# Mutating a minibinder against TsaE

The target was TsaE from Bacteroidota, a protein involved in making the tRNA modification threonylcarbamoyladenosine. Its binding site combined hydrophobic and acidic side chains on helices and a neighbouring loop.

Target sequence: MKTFKQISLQEMPLVAKEILALFPTAKVFLLQGNLGAGKTTLTQNFCKLLNVIDTAASPTYSIVNEYKTAQGNSVFHLDLYRLKNVEEALNAGVEEVLFSGCYCFVEWFEIAEDLLPENCAIIEIEKAESDTRNIVVRSF

Starting minibinder, 83 residues: MSEEEKAKELEKKIFNAIKSGKFDLQKLIEEIAGASYKEGRKVLNKLREFIKEEKDKAKKEAFLKLHLQASKALRRADKARKQ

Modelled complex:
């Protein structure tokens, strides 16, 4: 378990780098936090760190968002907010993506918790003082 | 017996029970969760494809329930072994 206290927006890239280094075998990262806590911002930092070519072109309302890295690998961002049940997650291909071996950054993961592979990491983000964030990362 | 042979044996057992139309859901969950994680995942991946192709709504719902509950049980059993 690692805690990052009072992290500014400017510090987020370094925190994302440290999280990946702490969990070198994990591919699925679960983002937990209230609306506006910074889950999407942190995901964007992971994408930059992983050399994703173009994240700006994807609609933010898609359930499964696939991005390509400069090396030709896929990185997935899953936003499960709109799902009503786990069957919808299966129909959207969520389980296949989670078991693909590619990096997956998952917002609102709880509806699909029963579909998760082993060796996930969870990132808990909450607002702190002065527009900073407290971030806790641990094995899930 | 190799892990591949164990996975195939588990697969046959689960799918034979499903095809019979008379199966104990809890018993099948326990069979899958009692396997190694790798063996159980192979069965669950095949079950997922079977669910997608199934046209009978009642059978599809039963297979979905089996898949979800067995996935959860397998993950929990794997965590317990690794503590």

Every binding outcome here was computed from the interface of a predicted structure, and nothing was measured.

The target offered hydrophobic V86, L90, F99, L115 and L116, polar N91, and acidic E87, E95, E96, D114 and E118. The starting binder faced these with helix 3, including Y37, R41 and R48, and helix 4, including L64, H67, L68, K72 and R75. Each step mutated the current lead, meaning the best design so far, and was compared with it. All mutations were in the binder.

## Step 1: Y37R and H67V

Y37R with H67V greatly weakened predicted affinity. Binder Y37 had rested against target E118 and hydrogen-bonded to its backbone, while binder H67 had hydrogen-bonded to target E95, something a valine side chain cannot do. The variant could not be placed reliably on the target, and neither mutation could be blamed separately. Both were dropped.

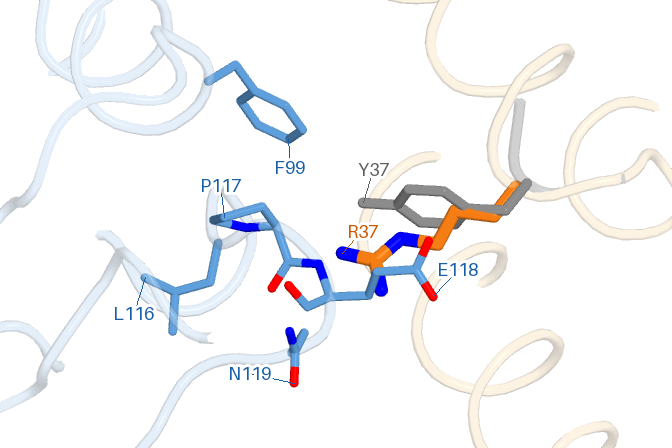
Y37R laid onto the earlier pose, with the old side chain gray, the new one orange, and target F99 and L116 to N119 blue. Throughout, dashed lines are the polar contacts of just the one model drawn; the text counts only contacts that most of the models share.

## Step 2: L64A, K72A and D78E

L64A, K72A and D78E were expected to weaken binding severely, and were discarded. Binder L64 had lain against target E87 and L90, and binder K72 against target D114. The alanines probably gave up that packing, while D78E kept a negative charge at a position near target E118. No dependable binding arrangement emerged to confirm this.

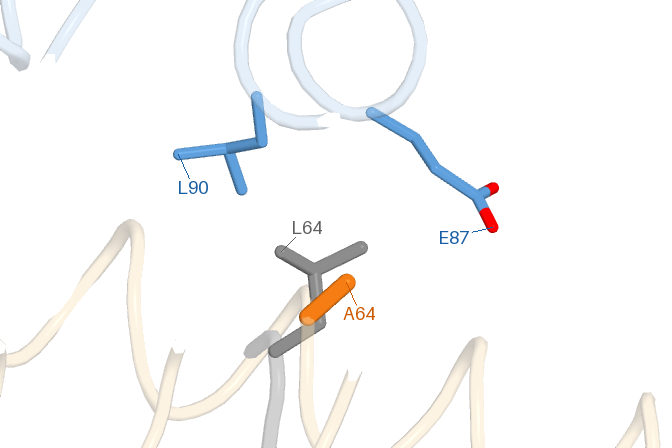
L64A beside target E87 and L90.

## Step 3: Y37F, L64G and S71T

Introduced into the current lead, Y37F, L64G and S71T produced little net change in predicted binding. Without the tyrosine hydroxyl, binder F37 still touched target E118 but lost the hydrogen bond. Binder G64 made no lasting contact, whereas binder T71 met target D114 and binder K79 gained a salt bridge to target E113. Gains may have offset losses. The starting design remained the current lead.

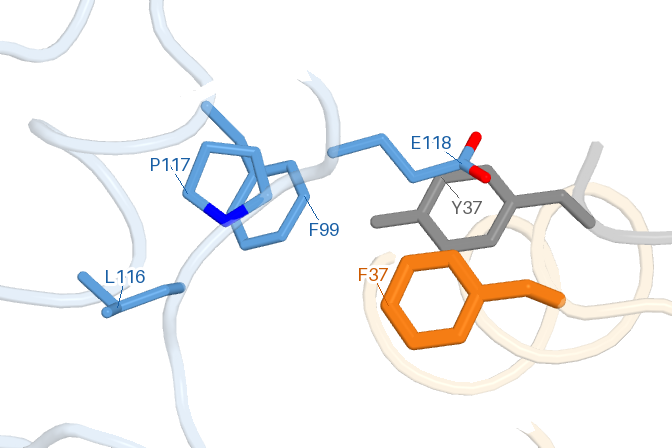
Y37F near target F99, L116, P117 and E118.

## Step 4: K72L

K72L was worth a look, because on its own it badly impaired modelled binding. The lysine on helix 4 had sat against target D114, and the leucine variant found no convincing position on the target. In this starting arrangement, an acidic neighbour plausibly favored a positive side chain over a hydrophobic one. The mutation was not kept.

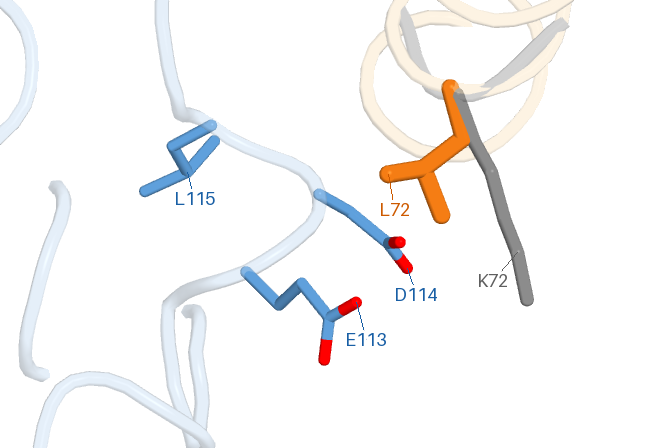
K72L laid onto the earlier pose, near target E113, D114 and L115.

## Step 5: H67Y

With H67Y made, the binder was predicted to bind far better. Like the histidine, the tyrosine on helix 4 hydrogen-bonded to target E95, but its larger ring also packed against target L90 and E95. A ring tipped with a hydroxyl seemed well suited to a place where hydrophobic and acidic surfaces met.

The binder also shifted. Its S71 gained a hydrogen bond and its R75 a salt bridge to target E95, while its R48 hydrogen-bonded to the backbone of target L90. Some packing by binder Y37, R41 and R48 was lost. This variant became the current lead.

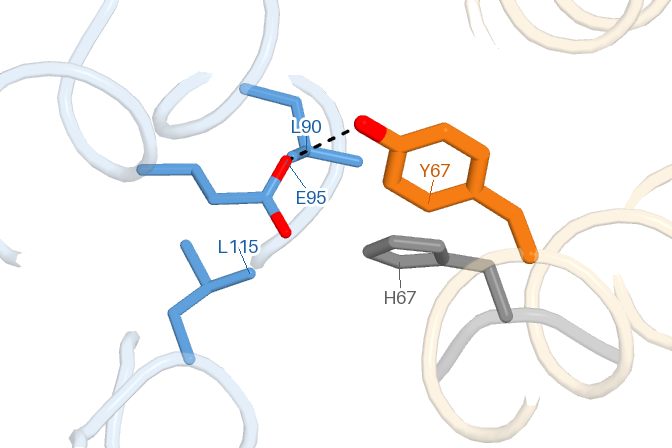
H67Y among target L90, E95 and L115.

## Step 6: L64F

Incorporating L64F sharply reduced predicted affinity. The leucine had only grazed target E87 and L90. Phenylalanine pressed against them, but binder L68, a turn along helix 4, lost contact with target V86. The bulky ring may have propped the helix away from the surface, so that closer local contact came at a wider cost. Leucine stayed.

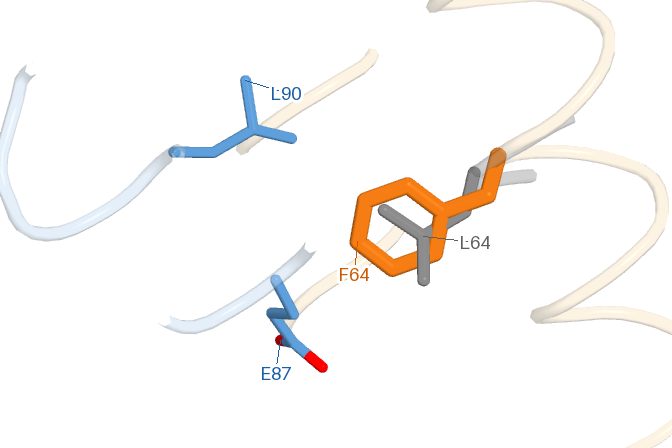
L64F next to target E87 and L90.

## Step 7: R48S and L68E

R48S with L68E left predicted affinity about where it was. Binder R48 had bonded to the backbone of target L90 and paired with target E96; serine instead touched L90 and hydrogen-bonded to target E95. Binder E68 kept the leucine's contact with target V86 but lost target L115.

The binder moved, gaining contacts through its Y37 and R41 while losing some through its K60, Y67 and S71. The apparent trade between helices was not adopted.

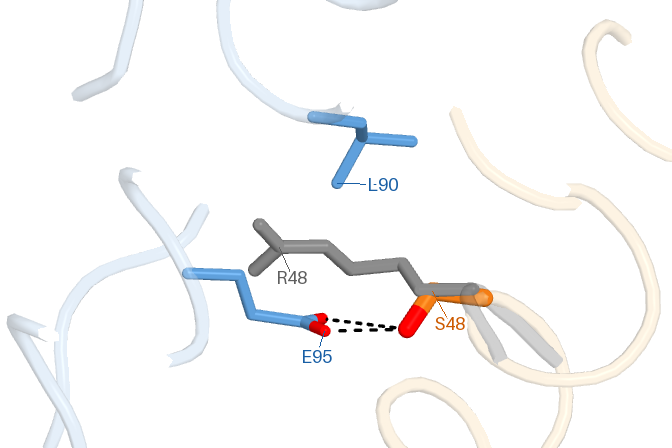
R48S near target L90 and E95, with the old binder laid onto the new pose.

## Step 8: K52Y and L68W

K52Y and L68W were expected to weaken binding greatly, and were rejected. Binder K52 had only brushed target E87 and N91, whereas binder L68 had nestled against target V86 and L115. Crowding by tryptophan was therefore a reasonable suspicion, but the mutations came together and yielded no trustworthy model of the complex.

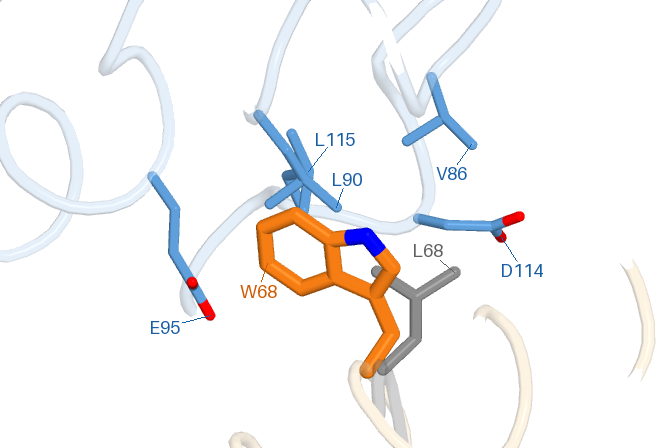
L68W laid onto the earlier pose, among target V86, L90, E95, D114 and L115.

## Step 9: R48H and I51V

In the current lead, R48H and I51V produced no clear change in computed binding. Histidine gave up the arginine's bonds to target E96 and the L90 backbone, but leaned on L90 and hydrogen-bonded to target N91. Binder V51 met target E87 more firmly than isoleucine had, and binder K52 settled against target N91. Helix 3 seemed to have comparable ways of meeting this edge. Neither mutation was retained.

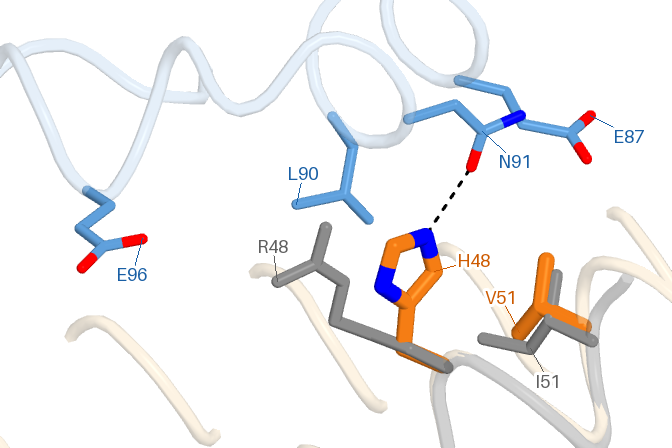
R48H and I51V facing target E87, L90, N91 and E96.

## Step 10: E11D, I32A and I51V

E11D, I32A and I51V merited a look, because they strongly impaired predicted binding. Binder positions 11 and 32, on helices 1 and 2, had no persistent target contact before or after, and position 51 still only skimmed target E87. Binder R41 lost its salt bridge to target E95, but the contacts explained little. Shrinking I32 may have loosened the binder's own core. The set was dropped.

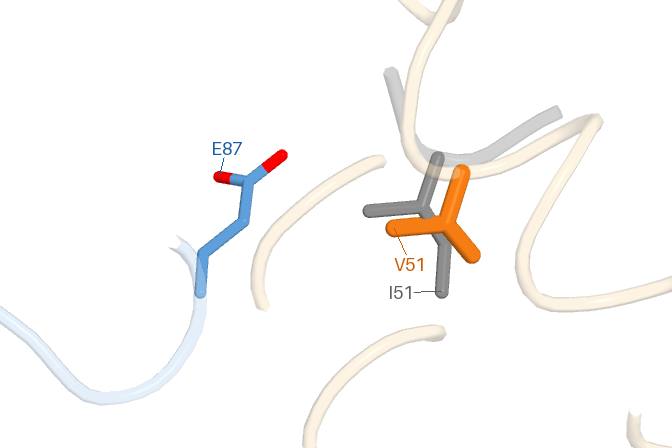
I51V beside target E87.

## Step 11: R48K and I51L

With R48K and I51L made, the binder was predicted to bind about equally well. Lysine preserved the salt bridge to target E96 but not the bond to the target L90 backbone, and leucine grazed target E87 as isoleucine had. Binder K52 gained contact with target N91. Binder R41 again parted from target E95, suggesting that this pairing was dispensable. The current lead was unchanged.

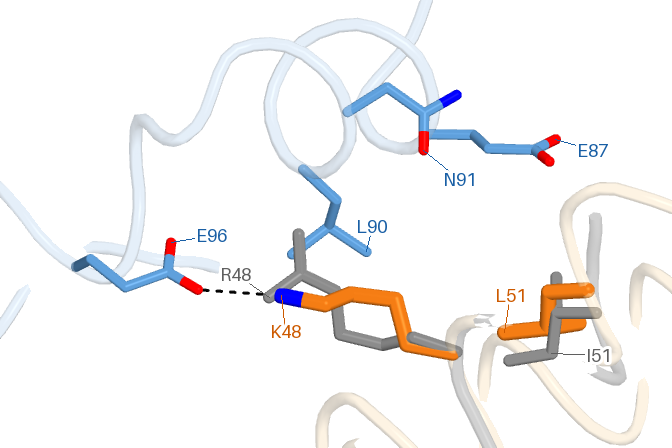
R48K and I51L opposite target E87, L90, N91 and E96.

## Step 12: A70G

Incorporating A70G did not appreciably alter predicted affinity. Neither residue at this helix 4 position made sustained contact with the target. Glycine generally destabilizes helices, but no clear cost appeared here. Alanine was kept.

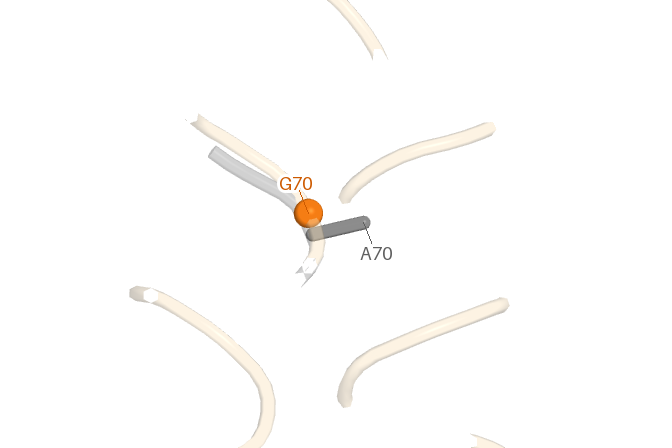
A70G, with no target residue close enough to be drawn.

## Step 13: E5K, L68I and K79A

E5K, L68I and K79A together improved predicted affinity, and all were carried forward. Binder I68 kept the leucine's contacts with target V86 and L115 and added target D114. Binder K72 gained packing against target L115, although binder R41 lost its salt bridge to target E95.

Binder positions 5 and 79 had no stable target contact in either form. Isoleucine, which branches closer to the backbone, may have fitted the patch better, but it was not tested alone.

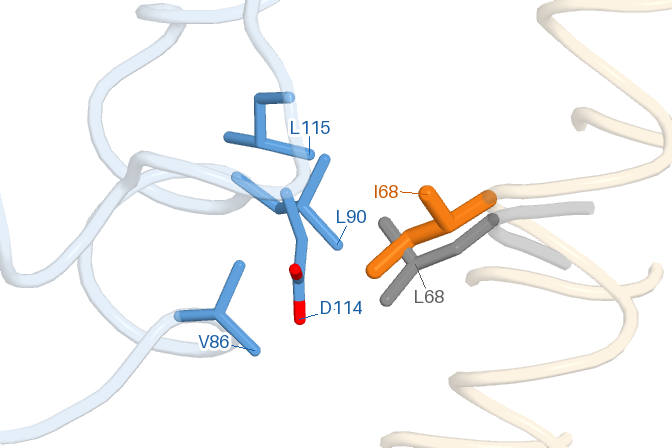
L68I among target V86, L90, D114 and L115.

## Step 14: K72I and R76K

K72I and R76K were expected to weaken binding. Binder K72 had hydrogen-bonded to the backbone of target D114 and L116 and rested on target L115. Isoleucine, with no side-chain donor, only brushed D114. Binder position 76 kept its salt bridge to target E118, making K72I the likelier cause. Both mutations were discarded.

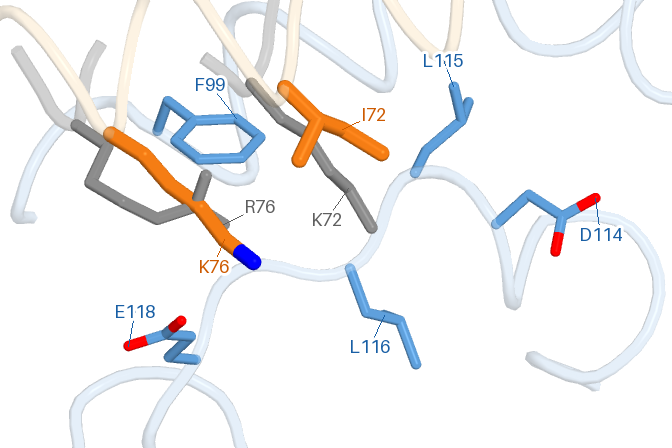
K72I and R76K near target F99, D114, L115, L116 and E118.

## Step 15: K72R and R75E

Introduced into the current lead, K72R and R75E produced a large loss in modelled binding. Of the lysine's contacts, binder R72 retained only the backbone bond to target L116. Binder E75 still lay against target F99, but the arginine's salt bridge to target E95 was gone. Replacing attraction with like charges probably contributed. The pair was rejected.

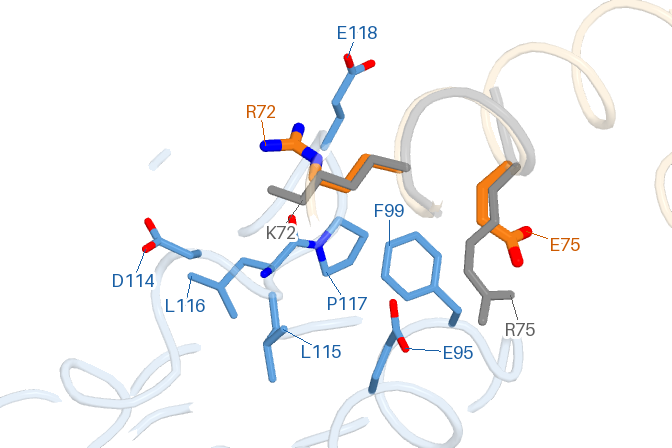
K72R and R75E with target E95, F99 and D114 to E118.

## Step 16: I51W, I68R and R75L

I51W, I68R and R75L deserved a look, because they severely impaired predicted binding. Tryptophan added bulk near target E87, arginine brought charge to a position that had faced hydrophobic target V86 and L115, and leucine could not pair with target E95. Any of these might have hurt, and the complex was too uncertain to tell. None was kept.

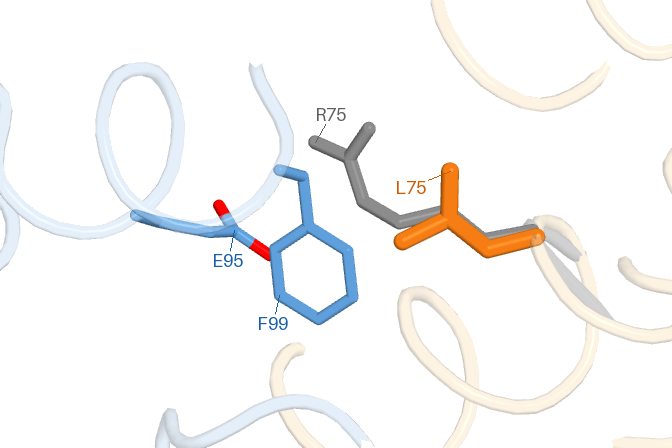
R75L laid onto the earlier pose, near target E95 and F99.

## Step 17: R75L

With R75L made alone, the binder was predicted to bind worse. Leucine preserved the packing against target F99 but lost the salt bridge to target E95. This cleaner comparison suggested that the arginine's charged tip mattered in addition to its hydrocarbon stem. Arginine stayed.

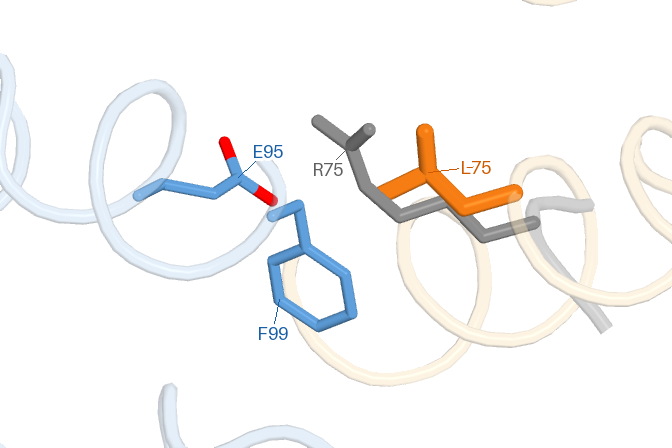
R75L beside target E95 and F99.

## Step 18: A35F and K72L

Incorporating A35F and K72L boosted predicted affinity, and the variant became the current lead. Binder L72 exchanged the lysine's contacts along target D114 to L116 for hydrophobic packing against target F99. Binder R41 regained its salt bridge to target E95, and binder I51 replaced binder K60 in packing against target E87.

K72L had fared badly in step 4, before H67Y shifted the binder, so the intervening changes may have brought target F99 within the leucine's reach. Binder position 35, in a loop, made no lasting target contact as either residue, but an indirect contribution from A35F could not be excluded.

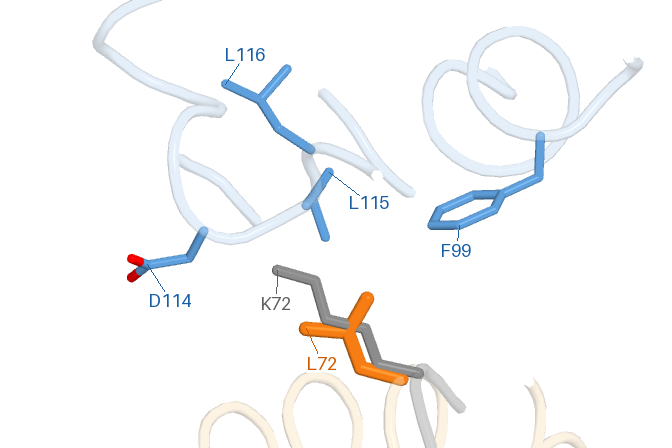
K72L among target F99, D114, L115 and L116.

## Step 19: K52R, K60S and S71N

K52R, K60S and S71N greatly weakened predicted affinity, and were dropped. Binder K52 had scarcely reached target E87, but binder K60 had formed a salt bridge with it, and binder S71 had hydrogen-bonded to target E95. Serine removed the charge at position 60, and asparagine may have been too large at 71. No reliable complex was available to separate these possibilities.

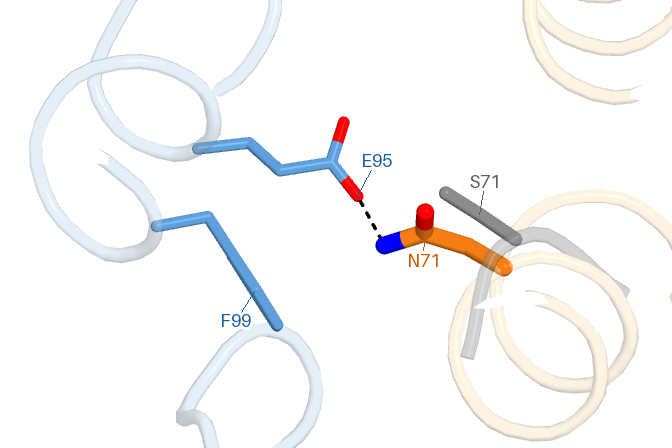
S71N near target E95 and F99.

## The final design

The best design came from step 18 and carried E5K, A35F, H67Y, L68I, K72L and K79A. It was predicted to bind far better than the start, with a confidently modelled interface.

Final sequence: MSEEKKAKELEKKIFNAIKSGKFDLQKLIEEIAGFSYKEGRKVLNKLREFIKEEKDKAKKEAFLKLYIQASLALRRADAARKQ

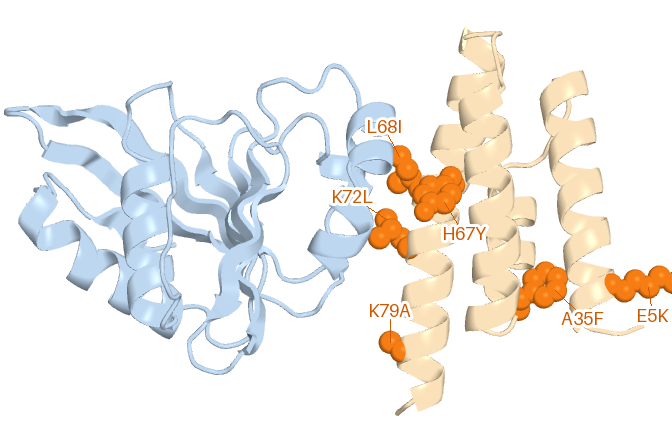
The final complex, with the target pale blue, the binder pale orange, and side chains that differ from the start as orange spheres.

## What TsaE wants from a binder

The predictions favored a helix 4 that surrounded target E95 with polar partners while covering the hydrophobic surface nearby. On the binder, this meant tyrosine at 67, the clearest individual gain, a small hydrogen-bonding serine at 71, and arginine at 75. Binder I68 covered target V86 and L115, while binder L72 joined R75 on target F99, although that leucine was favored only in the later design, alongside A35F. Positive side chains at binder 60 and 76 paired with target E87 and E118.

Helix 3 appeared more accommodating, with serine, histidine or lysine tolerated at binder 48 in the combinations tried. The predictions argued against a bulky ring at binder 64 and against removing the positive charge at 75. With less certainty, because other mutations accompanied them, they also disfavored tryptophan or arginine at 68, asparagine at 71, isoleucine at 72 and glutamate at 75.